Side-chain changes in a minibinder against a cupin family protein

The site on this target, a quercetin dioxygenase-like cupin family protein from Alphaproteobacteria, mixes glutamates and glycine-rich loops with methionine, proline and aromatic side chains. A binder has to cover the nonpolar groups without leaving the charges and backbone groups beside them cut off from water and unpaired.

Target sequence: MTERRRVDPIAAAAGLAEMEFRELASFNEGGVGVFWSEAGGPSPWEMHPACEEMLQVLEGEIEVEILPEDGGPGEKTVVSEGEFIVIPRRCWHRQRLLKRTKELYLTPGSSEHSMEEDPRG

Starting binder, 88 residues: GMTEEERELLEKSEKLLEEVEELAKKVGDPELERRLRAAKNMLKFFKELTAVPDGLPGAQNRRRAATNNLEYAYMTIAAVEKEIKRRQ

Modelled complex:
Amino acid sequence: MTERRRVDPIAAAAGLAEMEFRELASFNEGGVGVFWSEAGGPSPWEMHPACEEMLQVLEGEIEVEILPEDGGPGEKTVVSEGEFIVIPRRCWHRQRLLKRTKELYLTPGSSEHSMEEDPRG
Amino acid sequence: GMTEEERELLEKSEKLLEEVEELAKKVGDPELERRLRAAKNMLKFFKELTAVPDGLPGAQNRRRAATNNLEYAYMTIAAVEKEIKRRQ
Repeated sequence: MTERRRVDPIAAAAGLAEMEFRELASFNEGGVGVFWSEAGGPSPWEMHPACEEMLQVLEGEIEVEILPEDGGPGEKTVVSEGEFIVIPRRCWHRQRLLKRTKELYLTPGSSEHSMEEDPRG
Repeated sequence: GMTEEERELLEKSEKLLEEVEELAKKVGDPELERRLRAAKNMLKFFKELTAVPDGLPGAQNRRRAATNNLEYAYMTIAAVEKEIKRRQ
């Protein structure tokens, strides 16, 4: 457990270099952190086998692509400033920053990554 | 501490970064150069995270963050290299 219980994530992000991930707190078996970046992407594919993940847009806007576990077509969702998205466990996902974005994330303890066009195989 | 697998991937990533930075400079695309600067920062943070003694509070979170930074850095560098090669 971190020693901090109350955190201002926007202030925490203000001093970071681009793509510097800053751990803010532990939460269950994962953690809460922030980063910022200019527009760009897509990120590598990521999947969390055991737990859901939450991404919140503090400033900016992102597009999140989620691939269903059963092999169906992917779903792209735009998450605007102030909103968040919950990503189901075992679903491959990636994001594209549509403009400069500060993002808070609540991520589980383990993840898998892929550079494949379709990471499901 | 850093595992042997992490040390190997870090060394591979730093060597690849040096090569791809040269290629990206010749291409002159600011977005590619920006992505490589971000990857370099991620490698720096990986080293900082793994330098913290394992017995201090927050070790599990630092371990997760370290793995994330290292893997994202490598994949970012590789993606930029792939894009440059695709353009040629």

The structures and binding effects described here may be plausible, but all are computed and none is measured. Each round alters the best binder so far, called the reference, and is judged against it. Residues belong to the binder unless identified as the target's.

Round 1. Methionine goes in place of Asn41, a helix 2 residue that grazes target Ala17 and Glu18. The variant underperforms in silico, and the starting design remains the reference. It cannot be placed reliably on the target, so a preference for a polar amide here is only a possibility.

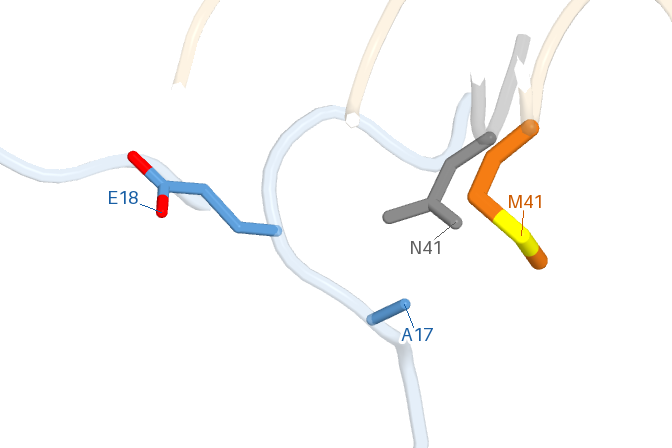
Methionine in place of Asn41 near target Ala17 and Glu18, with the old side chain gray, the new one orange and target residues blue. Dashes in these pictures mark polar contacts in a single prediction; some don't hold up in repeat predictions, and the text doesn't count them.

Round 2. The variant has isoleucine in place of Met42, aspartate in place of Gln60 and glutamine in place of Glu71. Met42 rests on target Met19; on helix 3, Gln60 has no lasting contact and Glu71 hydrogen-bonds to target His113. This is a far better predicted binder and becomes the reference. In a shifted pose, Ile42 keeps the same partner, Asp60 stays free and Gln71 lies against target Pro44 and Met115. Thr67, Asn68 and Tyr72 gain contacts with target His113, Pro44 and Ser43, respectively. A neutral residue 71 may settle more easily against proline and methionine, but its effect is not isolated.

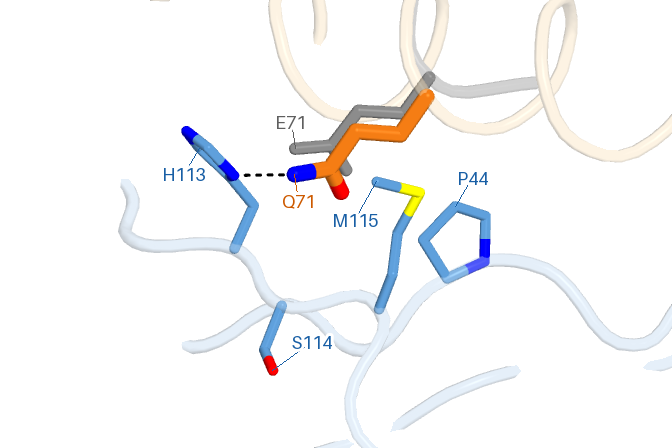
Glutamine in place of Glu71 near target Pro44, His113 and Met115, with the old binder laid onto the new pose.

Round 3. Isoleucine in place of Ala38 accompanies glutamine in place of Met75. Ala38, on helix 2, touches target Glu18, and Met75, on helix 3, covers target Pro44 and Met115. The pair underperforms heavily in silico and is dropped, with no dependable pose to inspect. Crowding at position 38 or loss of nonpolar cover at position 75 could be responsible.

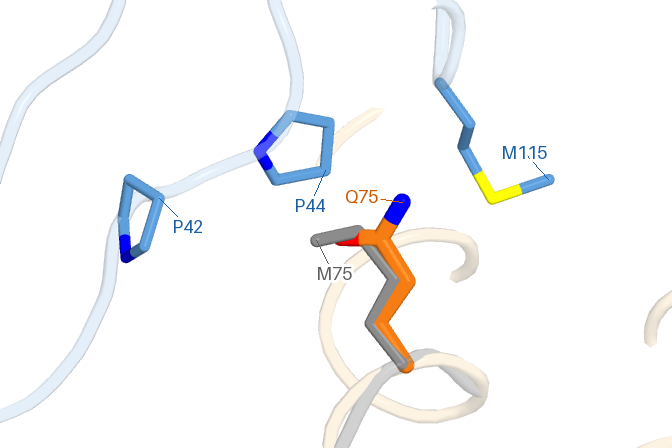
Glutamine in place of Met75, overlaid on the earlier pose beside target Pro42, Pro44 and Met115.

Round 4. This round puts lysine in place of Arg34 and isoleucine in place of Asn68. From helix 2, Arg34 forms a salt bridge with target Glu18 and touches target Glu38, while Asn68 meets target Pro44. Predicted binding is far poorer, and the reference stands. The variant's placement is uncertain. Lysine may reach the glutamates less well, or the β-branched isoleucine may fit badly.

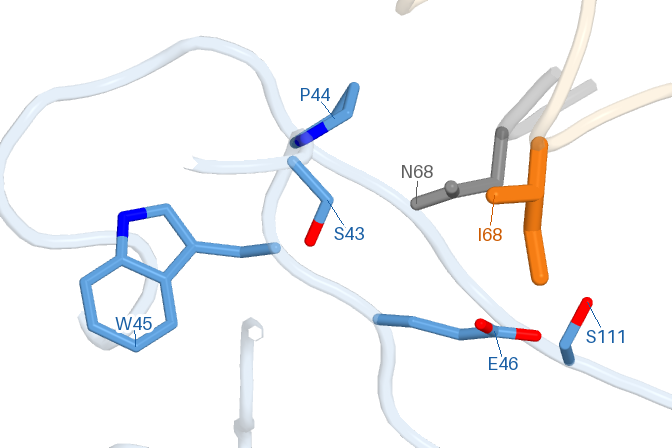
Isoleucine in place of Asn68, overlaid on the earlier pose near target Ser43, Pro44 and Glu46.

Round 5. The only change is lysine in place of Gln71, which lies against target Pro44 and Met115. The result is a far poorer predicted binder and is not kept. No trustworthy pose emerges, but a positive charge is plausibly costly against these nonpolar side chains, even on an acidic target.

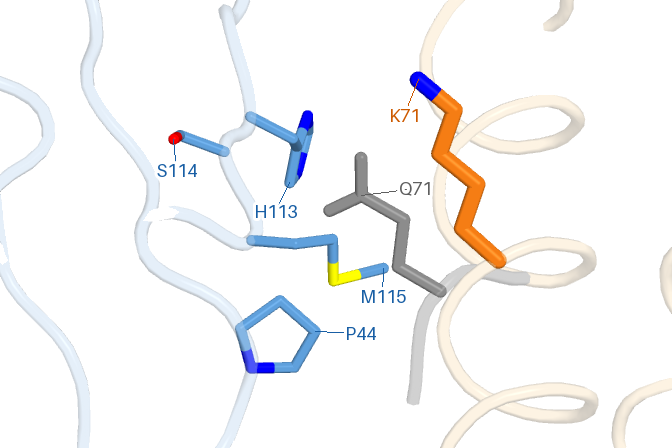
Lysine in place of Gln71, with target Pro44, His113 and Met115.

Round 6. Phenylalanine goes in place of Ala38, next to target Glu18, and methionine in place of Arg63, a helix 3 residue with no persistent target partner. The reference outperforms this variant in silico by a wide margin. Its contacts cannot be assigned with confidence. As in round 3, a larger residue 38 may lack room, although neither round tests that alone.

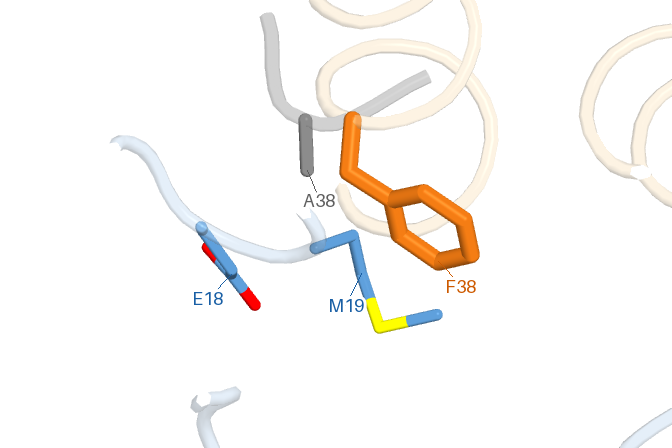
Phenylalanine in place of Ala38, with target Glu18 and Met19.

Round 7. The changes are tryptophan in place of Phe45, glutamate in place of Asp60 and phenylalanine in place of Tyr72. Phe45, on helix 2, touches target Glu20, Asp60 is free, and Tyr72 spans target Met19, Gly41, Ser43 and Pro44. The combination is a far poorer predicted binder and is discarded. It yields no reliable pose, and loss of the tyrosine hydroxyl beside the target loop is just one candidate cause.

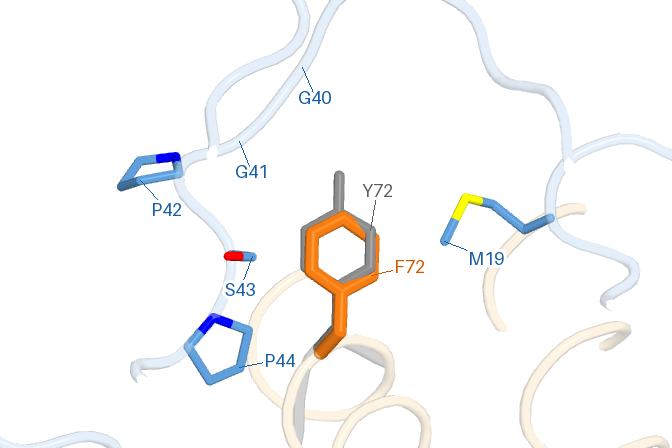
Phenylalanine in place of Tyr72, overlaid on the earlier pose with target Met19 and Gly40 to Pro44.

Round 8. Tyrosine in place of Ile42 and glutamine in place of Arg64 join phenylalanine in place of Tyr72. Ile42 and Tyr72 share target Met19, while Arg64, on helix 3, pairs with target Glu23 and hydrogen-bonds to the backbone of target Gly30. The variant underperforms severely in silico and is set aside. Its position on the target is unresolved; added bulk, a lost salt bridge and the missing hydroxyl could each contribute.

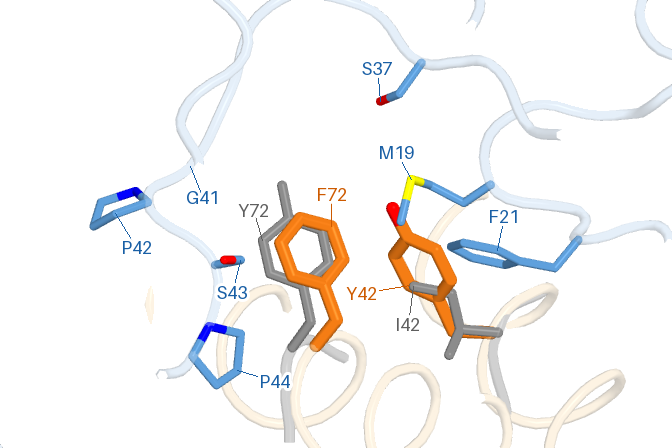
Phenylalanine in place of Tyr72 and tyrosine in place of Ile42, overlaid on the earlier pose near target Met19, Phe21 and Gly41 to Pro44.

Round 9. Tryptophan is tried in place of Asn68, whose partner is target Pro44. It greatly outperforms the reference in silico and is carried forward. Trp68 reaches target Phe21, Ser43, Pro44, Glu46 and His113. Elsewhere, Phe45 moves from target Glu20 to target Phe21, and Tyr74 meets target Met115. The broad, flat indole probably fills a space that asparagine, or the isoleucine of round 4, cannot span.

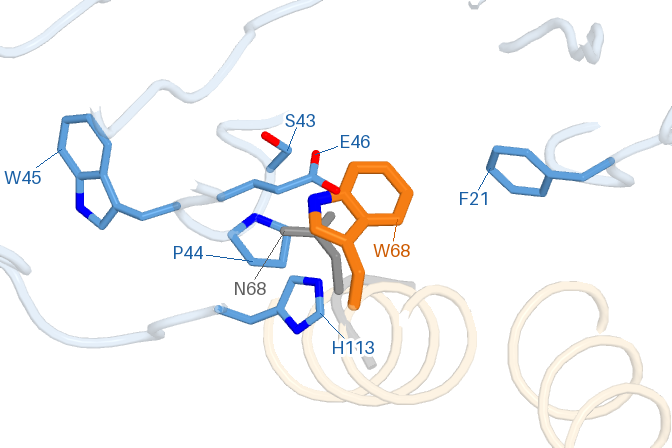
Tryptophan in place of Asn68, with target Phe21, Pro44, Glu46 and His113.

Round 10. Asparagine goes in place of Gly55, a loop residue without sustained target contact. Predicted binding is essentially unchanged, so glycine stays. Asn55 also finds no partner, which likely explains the tie, although Asp60 now touches target Gly109 and Arg64 touches target Thr107.

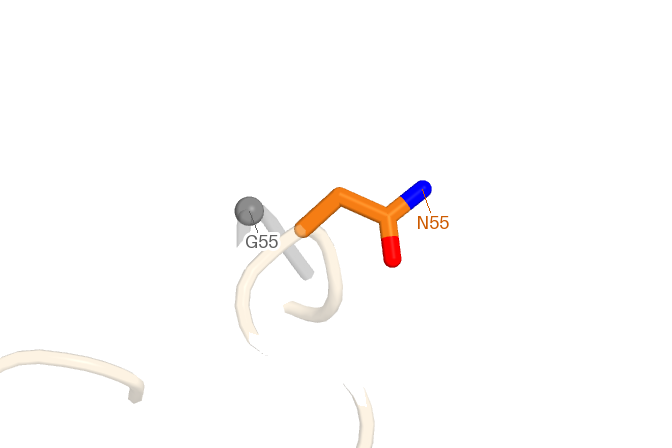
Asparagine in place of Gly55, with no target residue near enough to draw.

Round 11. Three starting residues return: glutamine in place of Asp60, asparagine in place of Trp68 and glutamate in place of Gln71. Asp60 is free, Trp68 bridges target Phe21, Pro44 and His113, and Gln71 touches target Pro44, His113 and Met115. The variant is a poorer predicted binder, and the reference holds. Asn68 retains only target Pro44, whereas Glu71 keeps the glutamine's partners and Gln60 has none. Loss of the indole is the likeliest cause, though the charge changes may contribute.

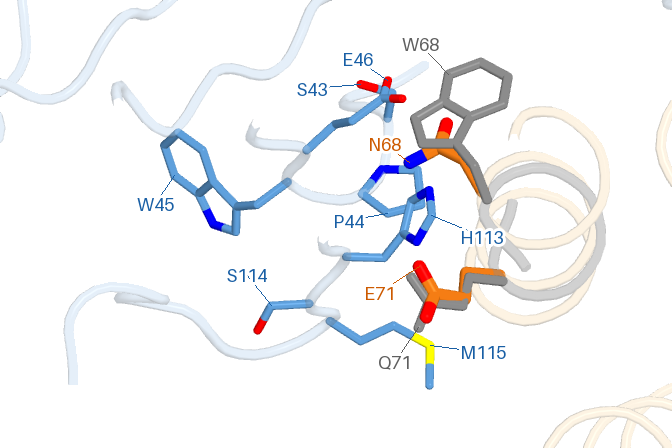
Asparagine in place of Trp68 and glutamate in place of Gln71, with target Pro44, Glu46, His113 and Met115.

Round 12. Leucine goes in place of Asn69, which brushes target Phe21 from helix 3. The two designs perform alike in silico, and asparagine is retained. Leu69 sits more fully against the ring, and Trp68 gains a hydrogen bond to the backbone of target Pro44. These contacts do not explain the lack of benefit.

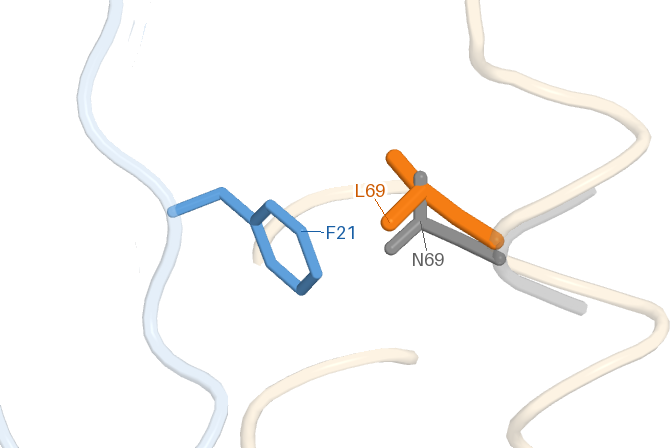
Leucine in place of Asn69, with target Phe21.

Round 13. Aspartate in place of Glu6 is paired with valine in place of Thr67. Glu6, on helix 1, has no regular target contact, and Thr67 leans on target His113. The pair outperforms the reference in silico and replaces it. Asp6 remains free and Val67 keeps the histidine contact, while Asn41 reaches target Glu20 and Arg62 forms a salt bridge with target Glu23. Exchanging a hydroxyl for a methyl may suit the histidine ring, but the two changes are not separated.

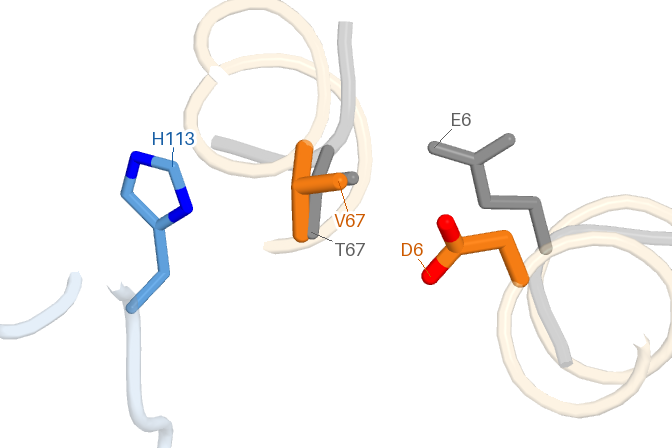
Valine in place of Thr67 and aspartate in place of Glu6, with target His113.

Round 14. Tryptophan goes in place of Asn69, at the edge of target Phe21. The variant is a comparable predicted binder and is not adopted. Trp69 contacts target Phe21, Phe35 and Tyr105, but Asn41, Phe45 and Arg64 lose interactions with target Glu20, Glu23 and His113, respectively. Gains and losses may cancel; given the leucine result, this position may simply matter little.

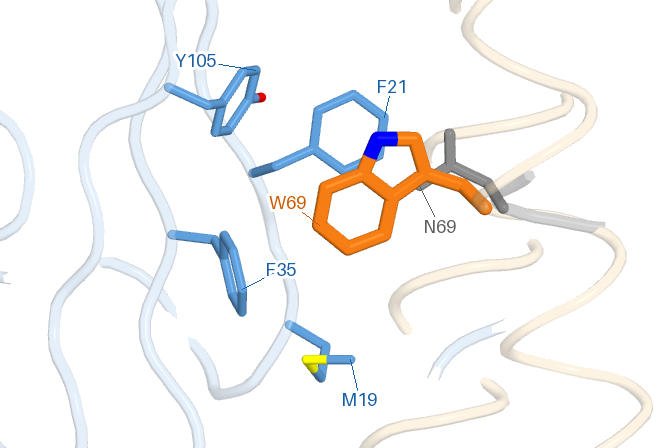
Tryptophan in place of Asn69, with target Phe21, Phe35 and Tyr105.

Round 15. Helix 2 receives methionine in place of Ile42, which touches target Met19, and tryptophan in place of Phe45, which touches target Phe21 and Glu23. A better predicted binder results and becomes the reference. Met42 and Trp45 rest on target Met19 and Phe21, and Asn61 hydrogen-bonds to target Glu23 as the Arg62 salt bridge disappears. Flexible methionine and the larger ring may fit this patch well together. Isoleucine thus appears dispensable to the gain of round 2, and Trp45 alone seems unlikely to explain round 7.

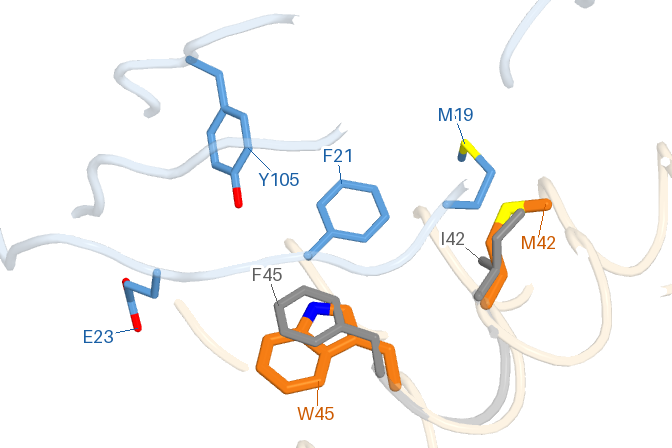
Tryptophan in place of Phe45 and methionine in place of Ile42, with target Met19, Phe21 and Glu23.

Round 16. The variant carries histidine in place of Arg34, histidine in place of Asp60 and methionine in place of Tyr72. Arg34 pairs with target Glu18, and Asp60 touches target Gly109. Tyr72 covers target Met19 and Gly41 to Pro44, hydrogen-bonding to that glycine's backbone. In silico the variant underperforms markedly, and it is rejected. His60 keeps its contact, but His34 only skims target Glu18 and Glu38, and Met72 loses target Met19 and the hydrogen bond. Losing two polar anchors probably accounts for much of the decline, in unknown shares.

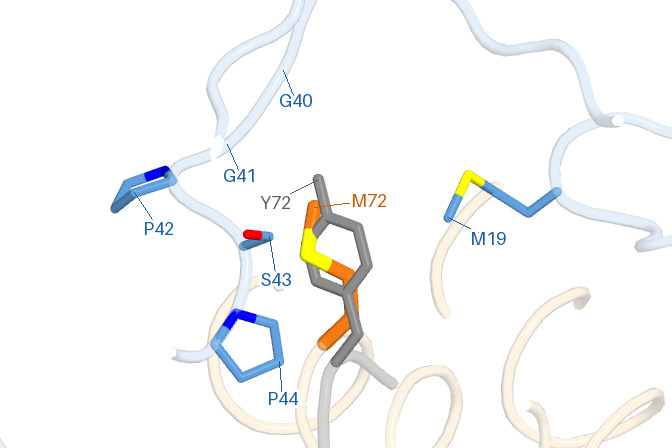
Methionine in place of Tyr72, with target Met19 and Gly40 to Pro44.

Round 17. Threonine goes in place of Asp60, beside target Gly109. Predicted binding stays level, and the reference is kept. Thr60 touches target Gly109 and Ser110, and the tie suggests that this position needs no negative charge.

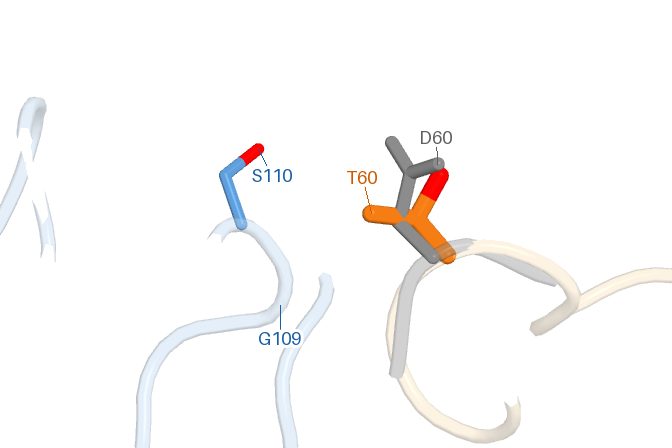
Threonine in place of Asp60, with target Gly109 and Ser110.

The best design is that of round 15, a far better predicted binder than the start, with a confidently modelled interface. It carries forward Asp6, Trp45, Asp60, Val67, Trp68 and Gln71, while position 42 is again methionine.

Final sequence: GMTEEDRELLEKSEKLLEEVEELAKKVGDPELERRLRAAKNMLKWFKELTAVPDGLPGADNRRRAAVWNLQYAYMTIAAVEKEIKRRQ

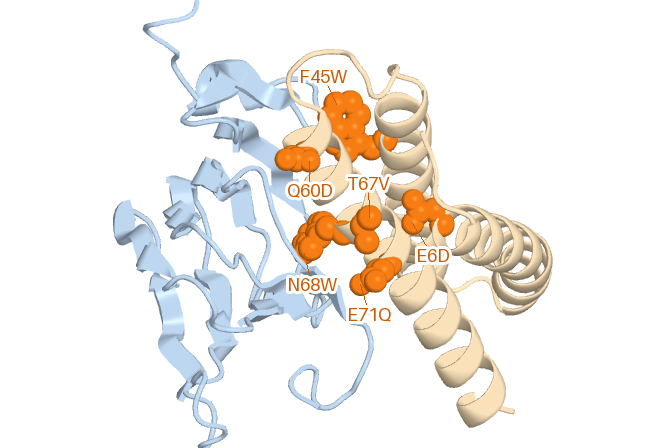
The final complex, with the target pale blue, the binder pale orange and side chains that differ from the start as orange spheres.

The predictions favor an interface centered on helix 3, with tryptophan at position 68 spanning target Phe21, Pro44 and His113, and neutral glutamine at 71 against target Pro44 and Met115. Single changes support both choices. Evidence from combined changes also favors valine at 67, tyrosine at 72 to bond with the target loop backbone, and methionine at 75. On helix 2, it points to arginine at 34 for target Glu18, a small residue at 38, and methionine at 42 with tryptophan at 45 over target Met19 and Phe21.

The predictions disfavor lysine at 71 and methionine in place of the polar Asn41. Less certainly, they argue against bulk at 38 and against giving up Arg34, Arg64, Tyr72 or Met75. Positions 55, 60 and 69 tolerate the single changes tried, and extra contacts from 60 and 69 bring no predicted gain in binding.